Mutations in a minibinder against a Roseivivax NlpC/P60 family protein

The target was an NlpC/P60 family protein from an unclassified Roseivivax.

Target sequence: MQWSDEWIGLRYAEGARGPHAFDCLGLFIALQKARHGREIPDPACSIQQAVRRRVVAGMKASGDWLPVDRPEAGDALLFRVGRHAVHVGYCLGPRLMLHTEREGPGSVIEDFTFEPWRARLNGVFRFNA

Starting binder sequence: MIVEIEADDKTFELDTDKKTLKFDGEEYKVDKNKSRIVKSKDYGEPRMVLFVKDPNGKQIVFRFNYVLVDREVLEEILK

Predicted complex (target, then binder):
């Protein structure tokens, strides 16, 4: 089948970094490591929204992750949820992402061109190192 | 029953008897046991979350704002 099949249906836990459970950032970091051998600095902090904001800021500040207009497999999909919350998805193509979210069904492949993800999409970033 | 759903400038066809969803030339099989209505306290309206499989068995999720689908249709697809 496809490599993504083994990443579907994984349990959500806030702050989790695998292998048995992930939050949105944890799943994204694990996928970048597994698929591309990329390391993303991940601060040890219990407040996960602060961690997510810091990781995203670090990715942008490093110069390794550049904004792009058209999503492609491997890209970071950044979403804003409400006023302050950050959500991250792993892009699989022009319409699909692999992600997990709190109060959701575990890790899934979902079309991010539909609501609520379409309106929440706040940036697409590609690794360039 | 067969119901046409228009959401986000896209058109879907939901067959509650066959438990199928057609979109963009593809037919997906709905998993009624995983699919559900999700209520979020954060923001927005409740959503119908459909777990589906494409013809190759790849599982994906579609979300619909439940106000775009009659309550009766939602109950039939999840029955």

All structures and binding outcomes described here were computed, and none was measured.

The first mutation, Y43T, shortened a loop residue of the binder. Tyr43 had no assignable contacts, because the starting design could not be placed reliably on the target. Following Y43T, the binder was predicted to bind more weakly, and the starting sequence remained the working design. The variant's position was also uncertain, leaving the loss unexplained.

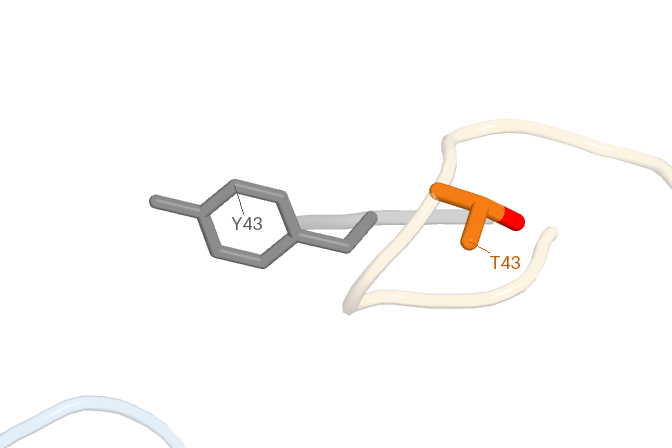
Y43T, with the earlier binder laid onto the new pose, the old side chain in gray and the new one in orange; target residues, blue elsewhere, are too distant to be drawn. Only one of the repeated predictions is pictured each time, with dashes for its possible hydrogen bonds; the description keeps to bonds found in a majority of the models.

F12E put a carboxylate in place of Phe12, a residue of the binder's second strand whose partners were unknown. The variant's modelled grip on the target was looser than before, and it was set aside. No dependable binding mode emerged to show why.

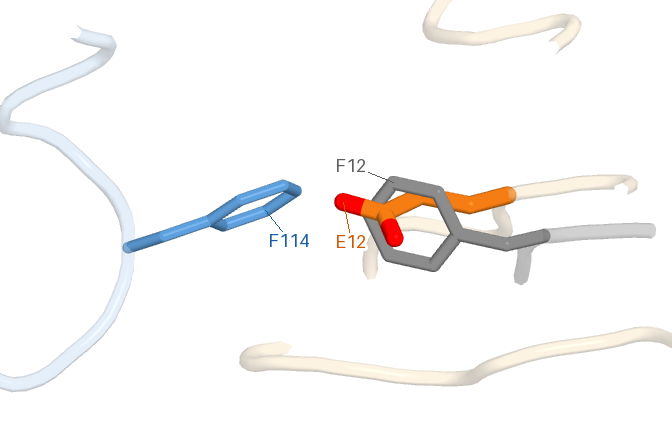
F12E beside target Phe114.

Y43K replaced the binder's loop tyrosine, still without defined contacts, with a flexible cation. The mutation disfavored predicted binding and was dropped. The complex again remained unresolved, although the results for both threonine and lysine suggested some value in the tyrosine.

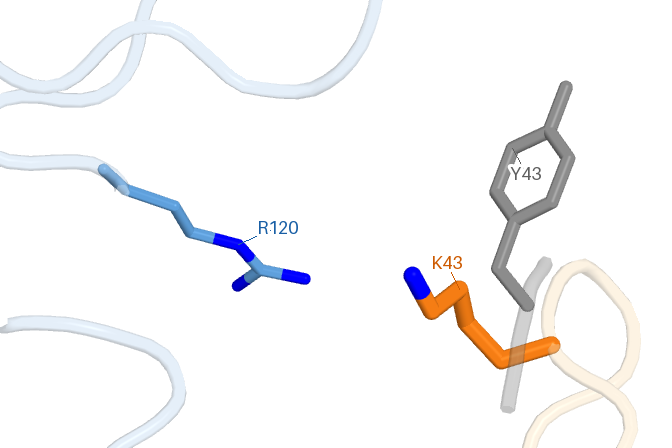
Y43K and target Arg120, with the earlier binder laid onto the new pose.

K41H and F51Y changed a loop lysine and a sixth-strand phenylalanine of the binder, neither with established partners. When both were introduced, predicted affinity fell, and neither was kept. With no trustworthy structure of the complex, the decline could not be traced to either mutation.

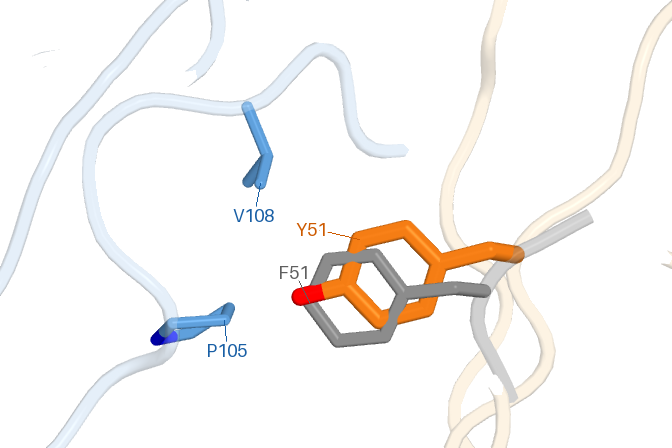
F51Y beside target Pro105 and Val108.

K58L exchanged Lys58 in the binder's seventh strand, whose contacts were likewise undefined, for a hydrophobic residue. For this variant, predicted binding improved greatly, and it became the working design. The binder now took up a well-defined position, with its Leu58 against target Gln2 and Ile109. Leucine probably suited the nonpolar side chain of that isoleucine better than a charged lysine, which is costly to withdraw from water.

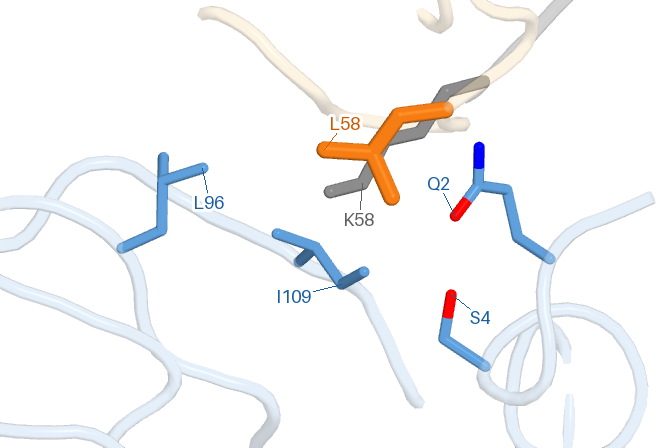
K58L among target Gln2, Ser4, Leu96 and Ile109.

F51V removed the sixth-strand ring of binder Phe51, which in the working design rested on target Pro105 and Val108. According to the prediction, it made the binder far worse at holding the target, and it was rejected. The variant could no longer be placed with confidence. Valine was probably too short to cover the nonpolar patch formed by those target residues.

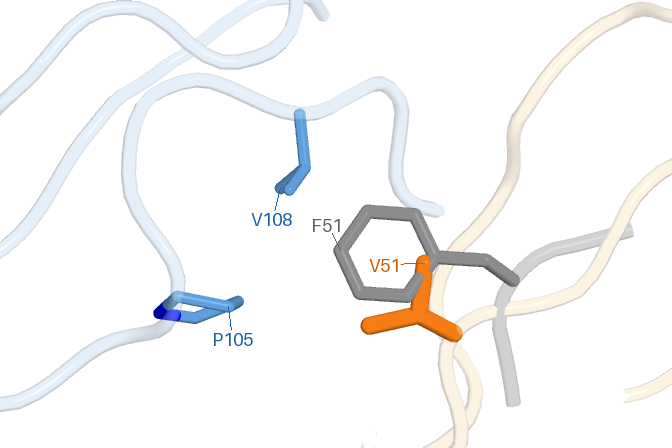
F51V with target Pro105 and Val108.

Q59Y replaced seventh-strand Gln59 of the binder, which formed a hydrogen bond with target Asp5. Following this mutation, the binder was predicted to bind about as strongly as before, and the working design kept its glutamine. The tyrosine only grazed target Asp5 and Ile109, suggesting that the original hydrogen bond contributed little.

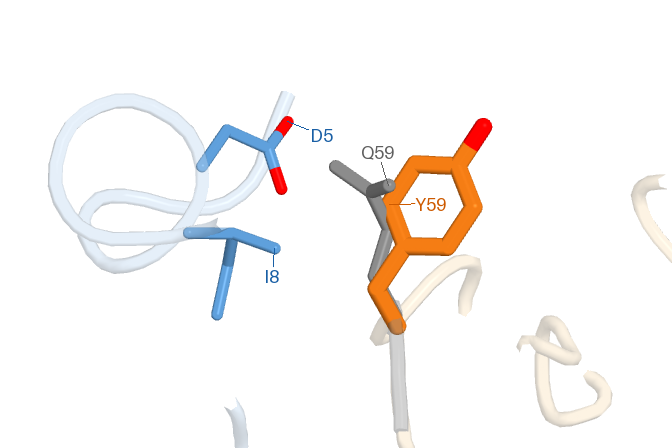
Q59Y near target Asp5 and Ile8.

F51I substituted a branched aliphatic side chain for the binder ring lying on target Pro105 and Val108. The variant's computed grip was much looser than before, and Phe51 was retained. As with valine, no reliable arrangement of the two proteins remained. Hydrophobicity alone thus appeared insufficient, perhaps because a flat aromatic face stacks particularly well on a proline ring.

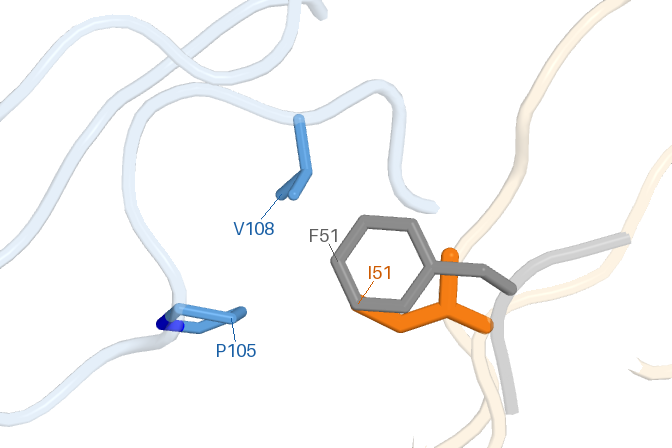
F51I with target Pro105 and Val108.

F51Y, this time made alone, added a hydroxyl to the same binder ring over target Pro105 and Val108. It strongly disfavored predicted binding and was not adopted. The defined binding mode disappeared even though the ring was preserved. The hydroxyl may have lacked room or a hydrogen-bonding partner, and together the substitutions pointed to a need for both the shape and the nonpolar character of phenylalanine.

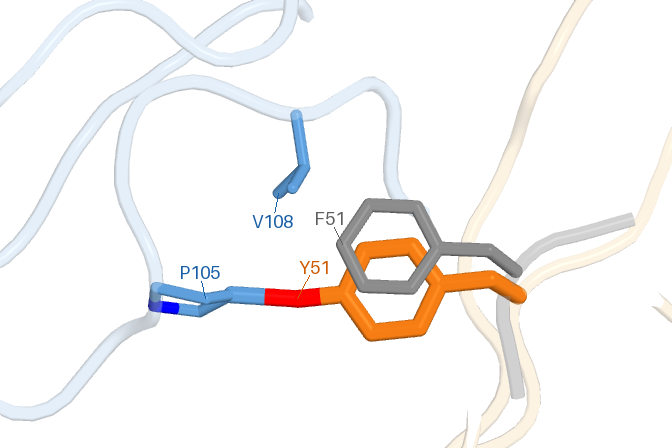
F51Y with target Pro105 and Val108.

R36N and Q59D were made together. Binder Arg36, in the fifth strand, lay against target Pro105 and hydrogen-bonded to its backbone, while binder Gln59 bonded to target Asp5. With this pair in the binder, predicted affinity fell sharply, and the variant was discarded. Binder Asn36 made no lasting contact, and binder Asp59 only brushed target Ile8 and Ile109. Elsewhere, binder Val49 left target Pro105, and binder Asn56 and Leu58 left target Gln2, while new hydrogen bonds joined binder Asp8 to target Arg118 and binder Lys10 to target Thr113. The binder seemed to have shifted, possibly through loss of the arginine's reach or repulsion between the new aspartate and target Asp5.

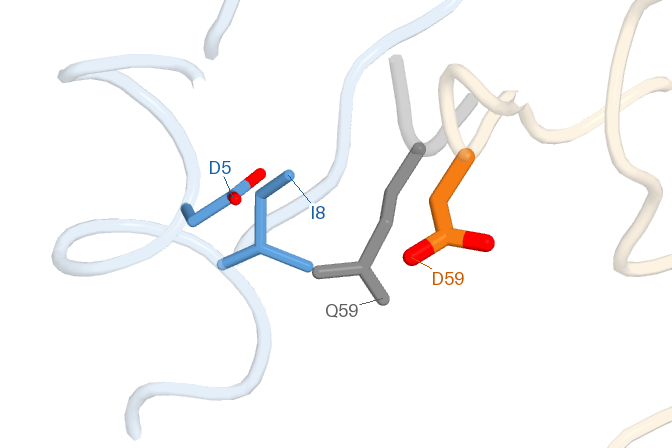
Q59D near target Asp5 and Ile8.

Y43E placed an acid in the binder loop where Tyr43 hydrogen-bonded to target Glu101. For this variant, modelled binding deteriorated, so the tyrosine stayed. The new glutamate had no consistent partner on the target. Charge repulsion may have contributed, but neutral threonine and positive lysine had also fared worse in the starting design, making loss of the tyrosine itself the more general explanation.

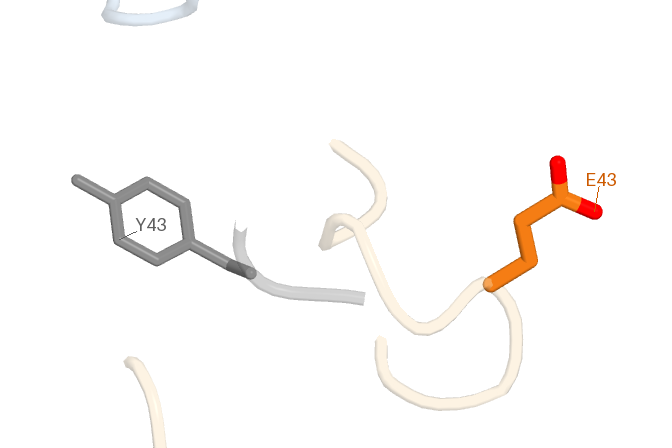
Y43E, with the earlier binder laid onto the new pose and no target residue near enough to be drawn.

V38L and V61L enlarged two binder valines. Val38, in the fifth strand, touched target Gly104. Val61, in the seventh, sat against target Val108 and Glu110 and shared a backbone hydrogen bond with target Ile109. According to the prediction, the pair made the binder much worse at holding the target, and neither was carried forward. The binder's placement became uncertain. A leucine's forked end may have crowded one of these sites, but the two effects could not be separated.

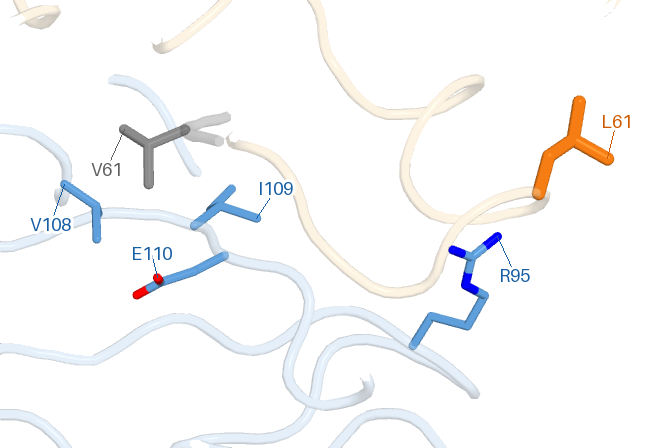
V61L with target Arg95, Val108, Ile109 and Glu110, the variant laid onto the earlier design's pose.

V49F and V61M enlarged sixth-strand Val49 of the binder, which touched target Pro105, and binder Val61, next to target Val108 and Glu110. Following these mutations, the binder was predicted to bind more strongly, and both entered the working design. Binder Phe49 lay on target Pro105, and binder Met61 reached the same proline while preserving the valine's contacts and backbone bond. Binder Arg36 lost its hydrogen bond to that proline's backbone. Fuller nonpolar coverage of the proline plausibly outweighed this loss, though neither mutation could be credited alone.

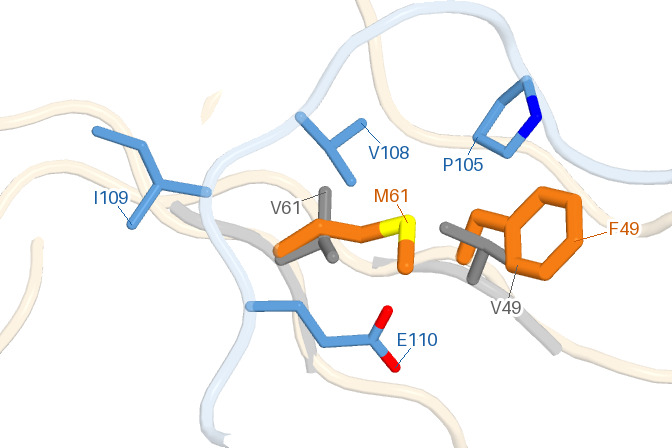
V61M and V49F with target Pro105, Val108, Ile109 and Glu110.

L58V shortened the binder leucine that lay against target Gln2 and Ile109. The variant's predicted grip was looser than before, and leucine was kept. The valine still met target Gln2 but no longer reached Ile109, and binder Gln59 traded its bond to target Asp5 for contact with target Ile8. Taken with the earlier lysine, this suggested that position 58 needed both a nonpolar side chain and sufficient length.

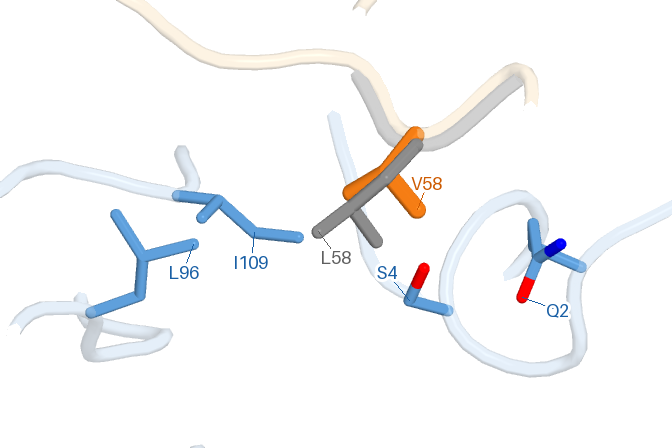
L58V among target Gln2, Ser4, Leu96 and Ile109.

F12Y and R63F altered binder Phe12, which rested against target Phe114, and seventh-strand Arg63 of the binder, which formed salt bridges with target Glu101 and Glu110. Together they strongly disfavored predicted binding and were rejected. Neither new side chain kept a stable hold on the target, and binder Gln59 again moved from target Asp5 to Ile8. Depriving the target glutamates of their positive partner was a likely cost, although the lost aromatic contact could also have mattered.

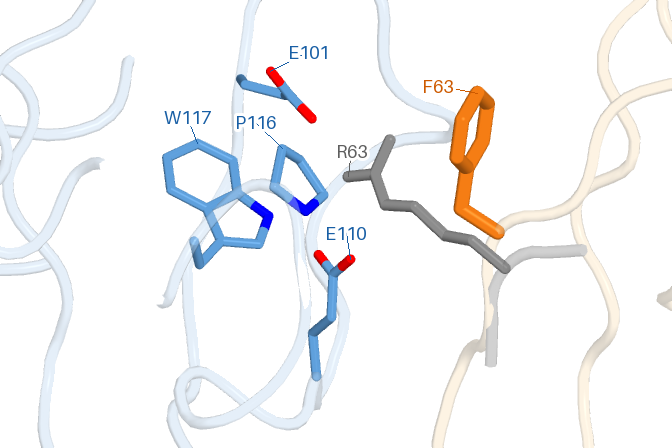
R63F with target Glu101, Glu110, Pro116 and Trp117.

D8N and F12I changed binder Asp8, a loop residue that touched target Glu115 and hydrogen-bonded to its backbone, and binder Phe12, the neighbor of target Phe114. When both were introduced, computed affinity fell, and the working design was left unchanged. Binder Asn8 still touched and bonded to target Glu115, and binder Ile12 still met target Phe114. Binder Ala7, Tyr28 and Arg63 gained contacts with target Phe114, Arg95 and Pro116, respectively, and binder Lys10 drew away from the like charge of target Arg118. However, hydrogen bonds from binder Asn56 and Gln59 to target Gln2 and Asp5 were lost. These mixed changes did not clearly explain the decline.

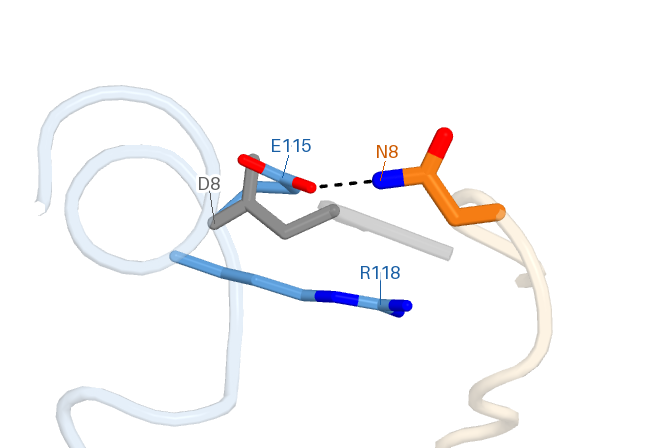
D8N with target Glu115 and Arg118, the earlier binder laid onto the new pose.

K10L and K41L removed two positive charges from the binder. Its second-strand Lys10 lay along target Phe114, close to the positive target Arg118, and its loop Lys41 made glancing contact with target Glu103. For this variant, expected binding deteriorated, and both lysines were retained. Binder Leu10 still touched target Phe114, whereas binder Leu41 had no persistent contact. Any relief of repulsion may have been outweighed by weaker attraction to the target's acidic loop, but neither mutation was tested alone.

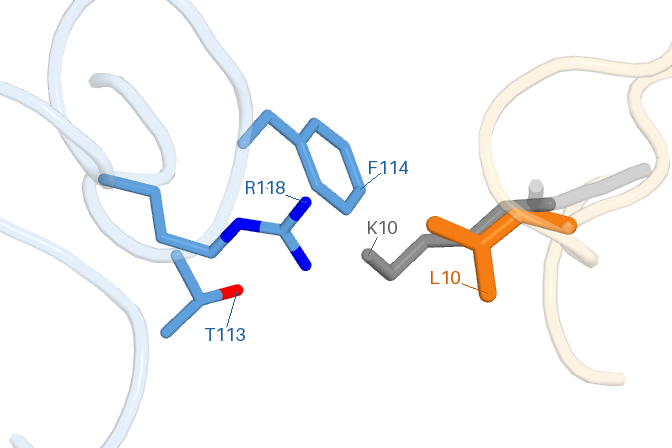
K10L with target Thr113, Phe114 and Arg118.

M61T put a small, beta-branched residue in place of binder Met61, which contacted target Pro105, Val108 and Glu110 and paired through its backbone with target Ile109. According to the prediction, it made the binder better at holding the target, and it joined the working design. The threonine kept only the contact with target Val108 and the backbone bond. Elsewhere, binder Val38 now met target Pro105, binder Ser40 met target Glu103, and binder Asp42 formed a salt bridge with target Arg102. A compact residue suited to a strand may have let this target loop settle closer. Size was probably not the whole reason, since the similarly sized valine had been replaced in an earlier favorable pair.

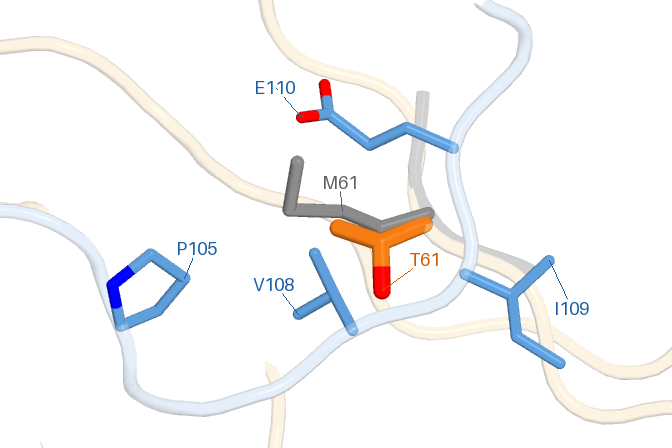
M61T with target Pro105, Val108, Ile109 and Glu110.

The best design overall carried V49F, K58L and V61T, the last reached by way of methionine. It had a confidently modelled interface and was predicted to bind far better than the starting design.

Final binder sequence: MIVEIEADDKTFELDTDKKTLKFDGEEYKVDKNKSRIVKSKDYGEPRMFLFVKDPNGLQITFRFNYVLVDREVLEEILK

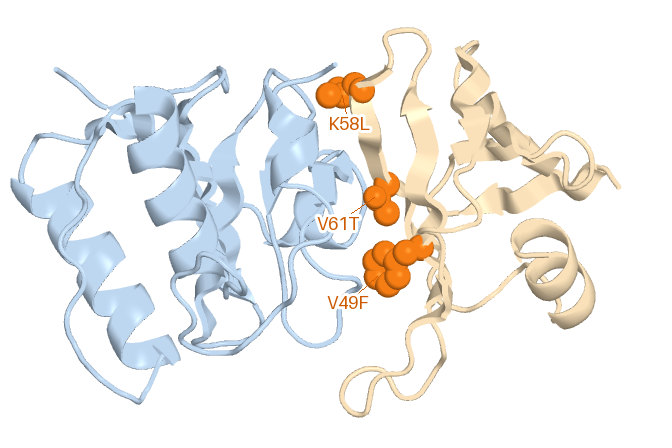
The whole final complex, with the target in pale blue, the binder in pale orange and the side chains that differ from the start as orange spheres.

Overall, the predictions favored a binder that paired a strand with the backbone of target Ile109 and covered the nearby nonpolar surface. The clearest preferences were for leucine at binder position 58, long enough to reach target Ile109, and phenylalanine at binder position 51, over target Pro105 and Val108. Compact threonine was preferred to methionine at binder position 61, while binder Arg36, Val38 and Phe49 surrounded the target proline. Binder Lys10, Phe12, Phe23 and Phe62 formed a second, largely aromatic cluster around target Phe114. Complementary charges completed the modelled interface, with binder Arg63 meeting target Glu101 and Glu110 and binder Asp42 meeting target Arg102, although their separate contributions were not established.

In the binder, the predictions disfavored valine, isoleucine or tyrosine at position 51, lysine or a shorter side chain at position 58, an acid at position 12, and every tested replacement of Tyr43. With less certainty about the individual cause, they also argued against paired changes that removed Arg36 or Arg63, replaced Asp8 and Phe12, or put leucines at positions 38 and 61 or at 10 and 41. They favored nonpolar side chains of a particular shape and reach at each site over a general increase in hydrophobicity.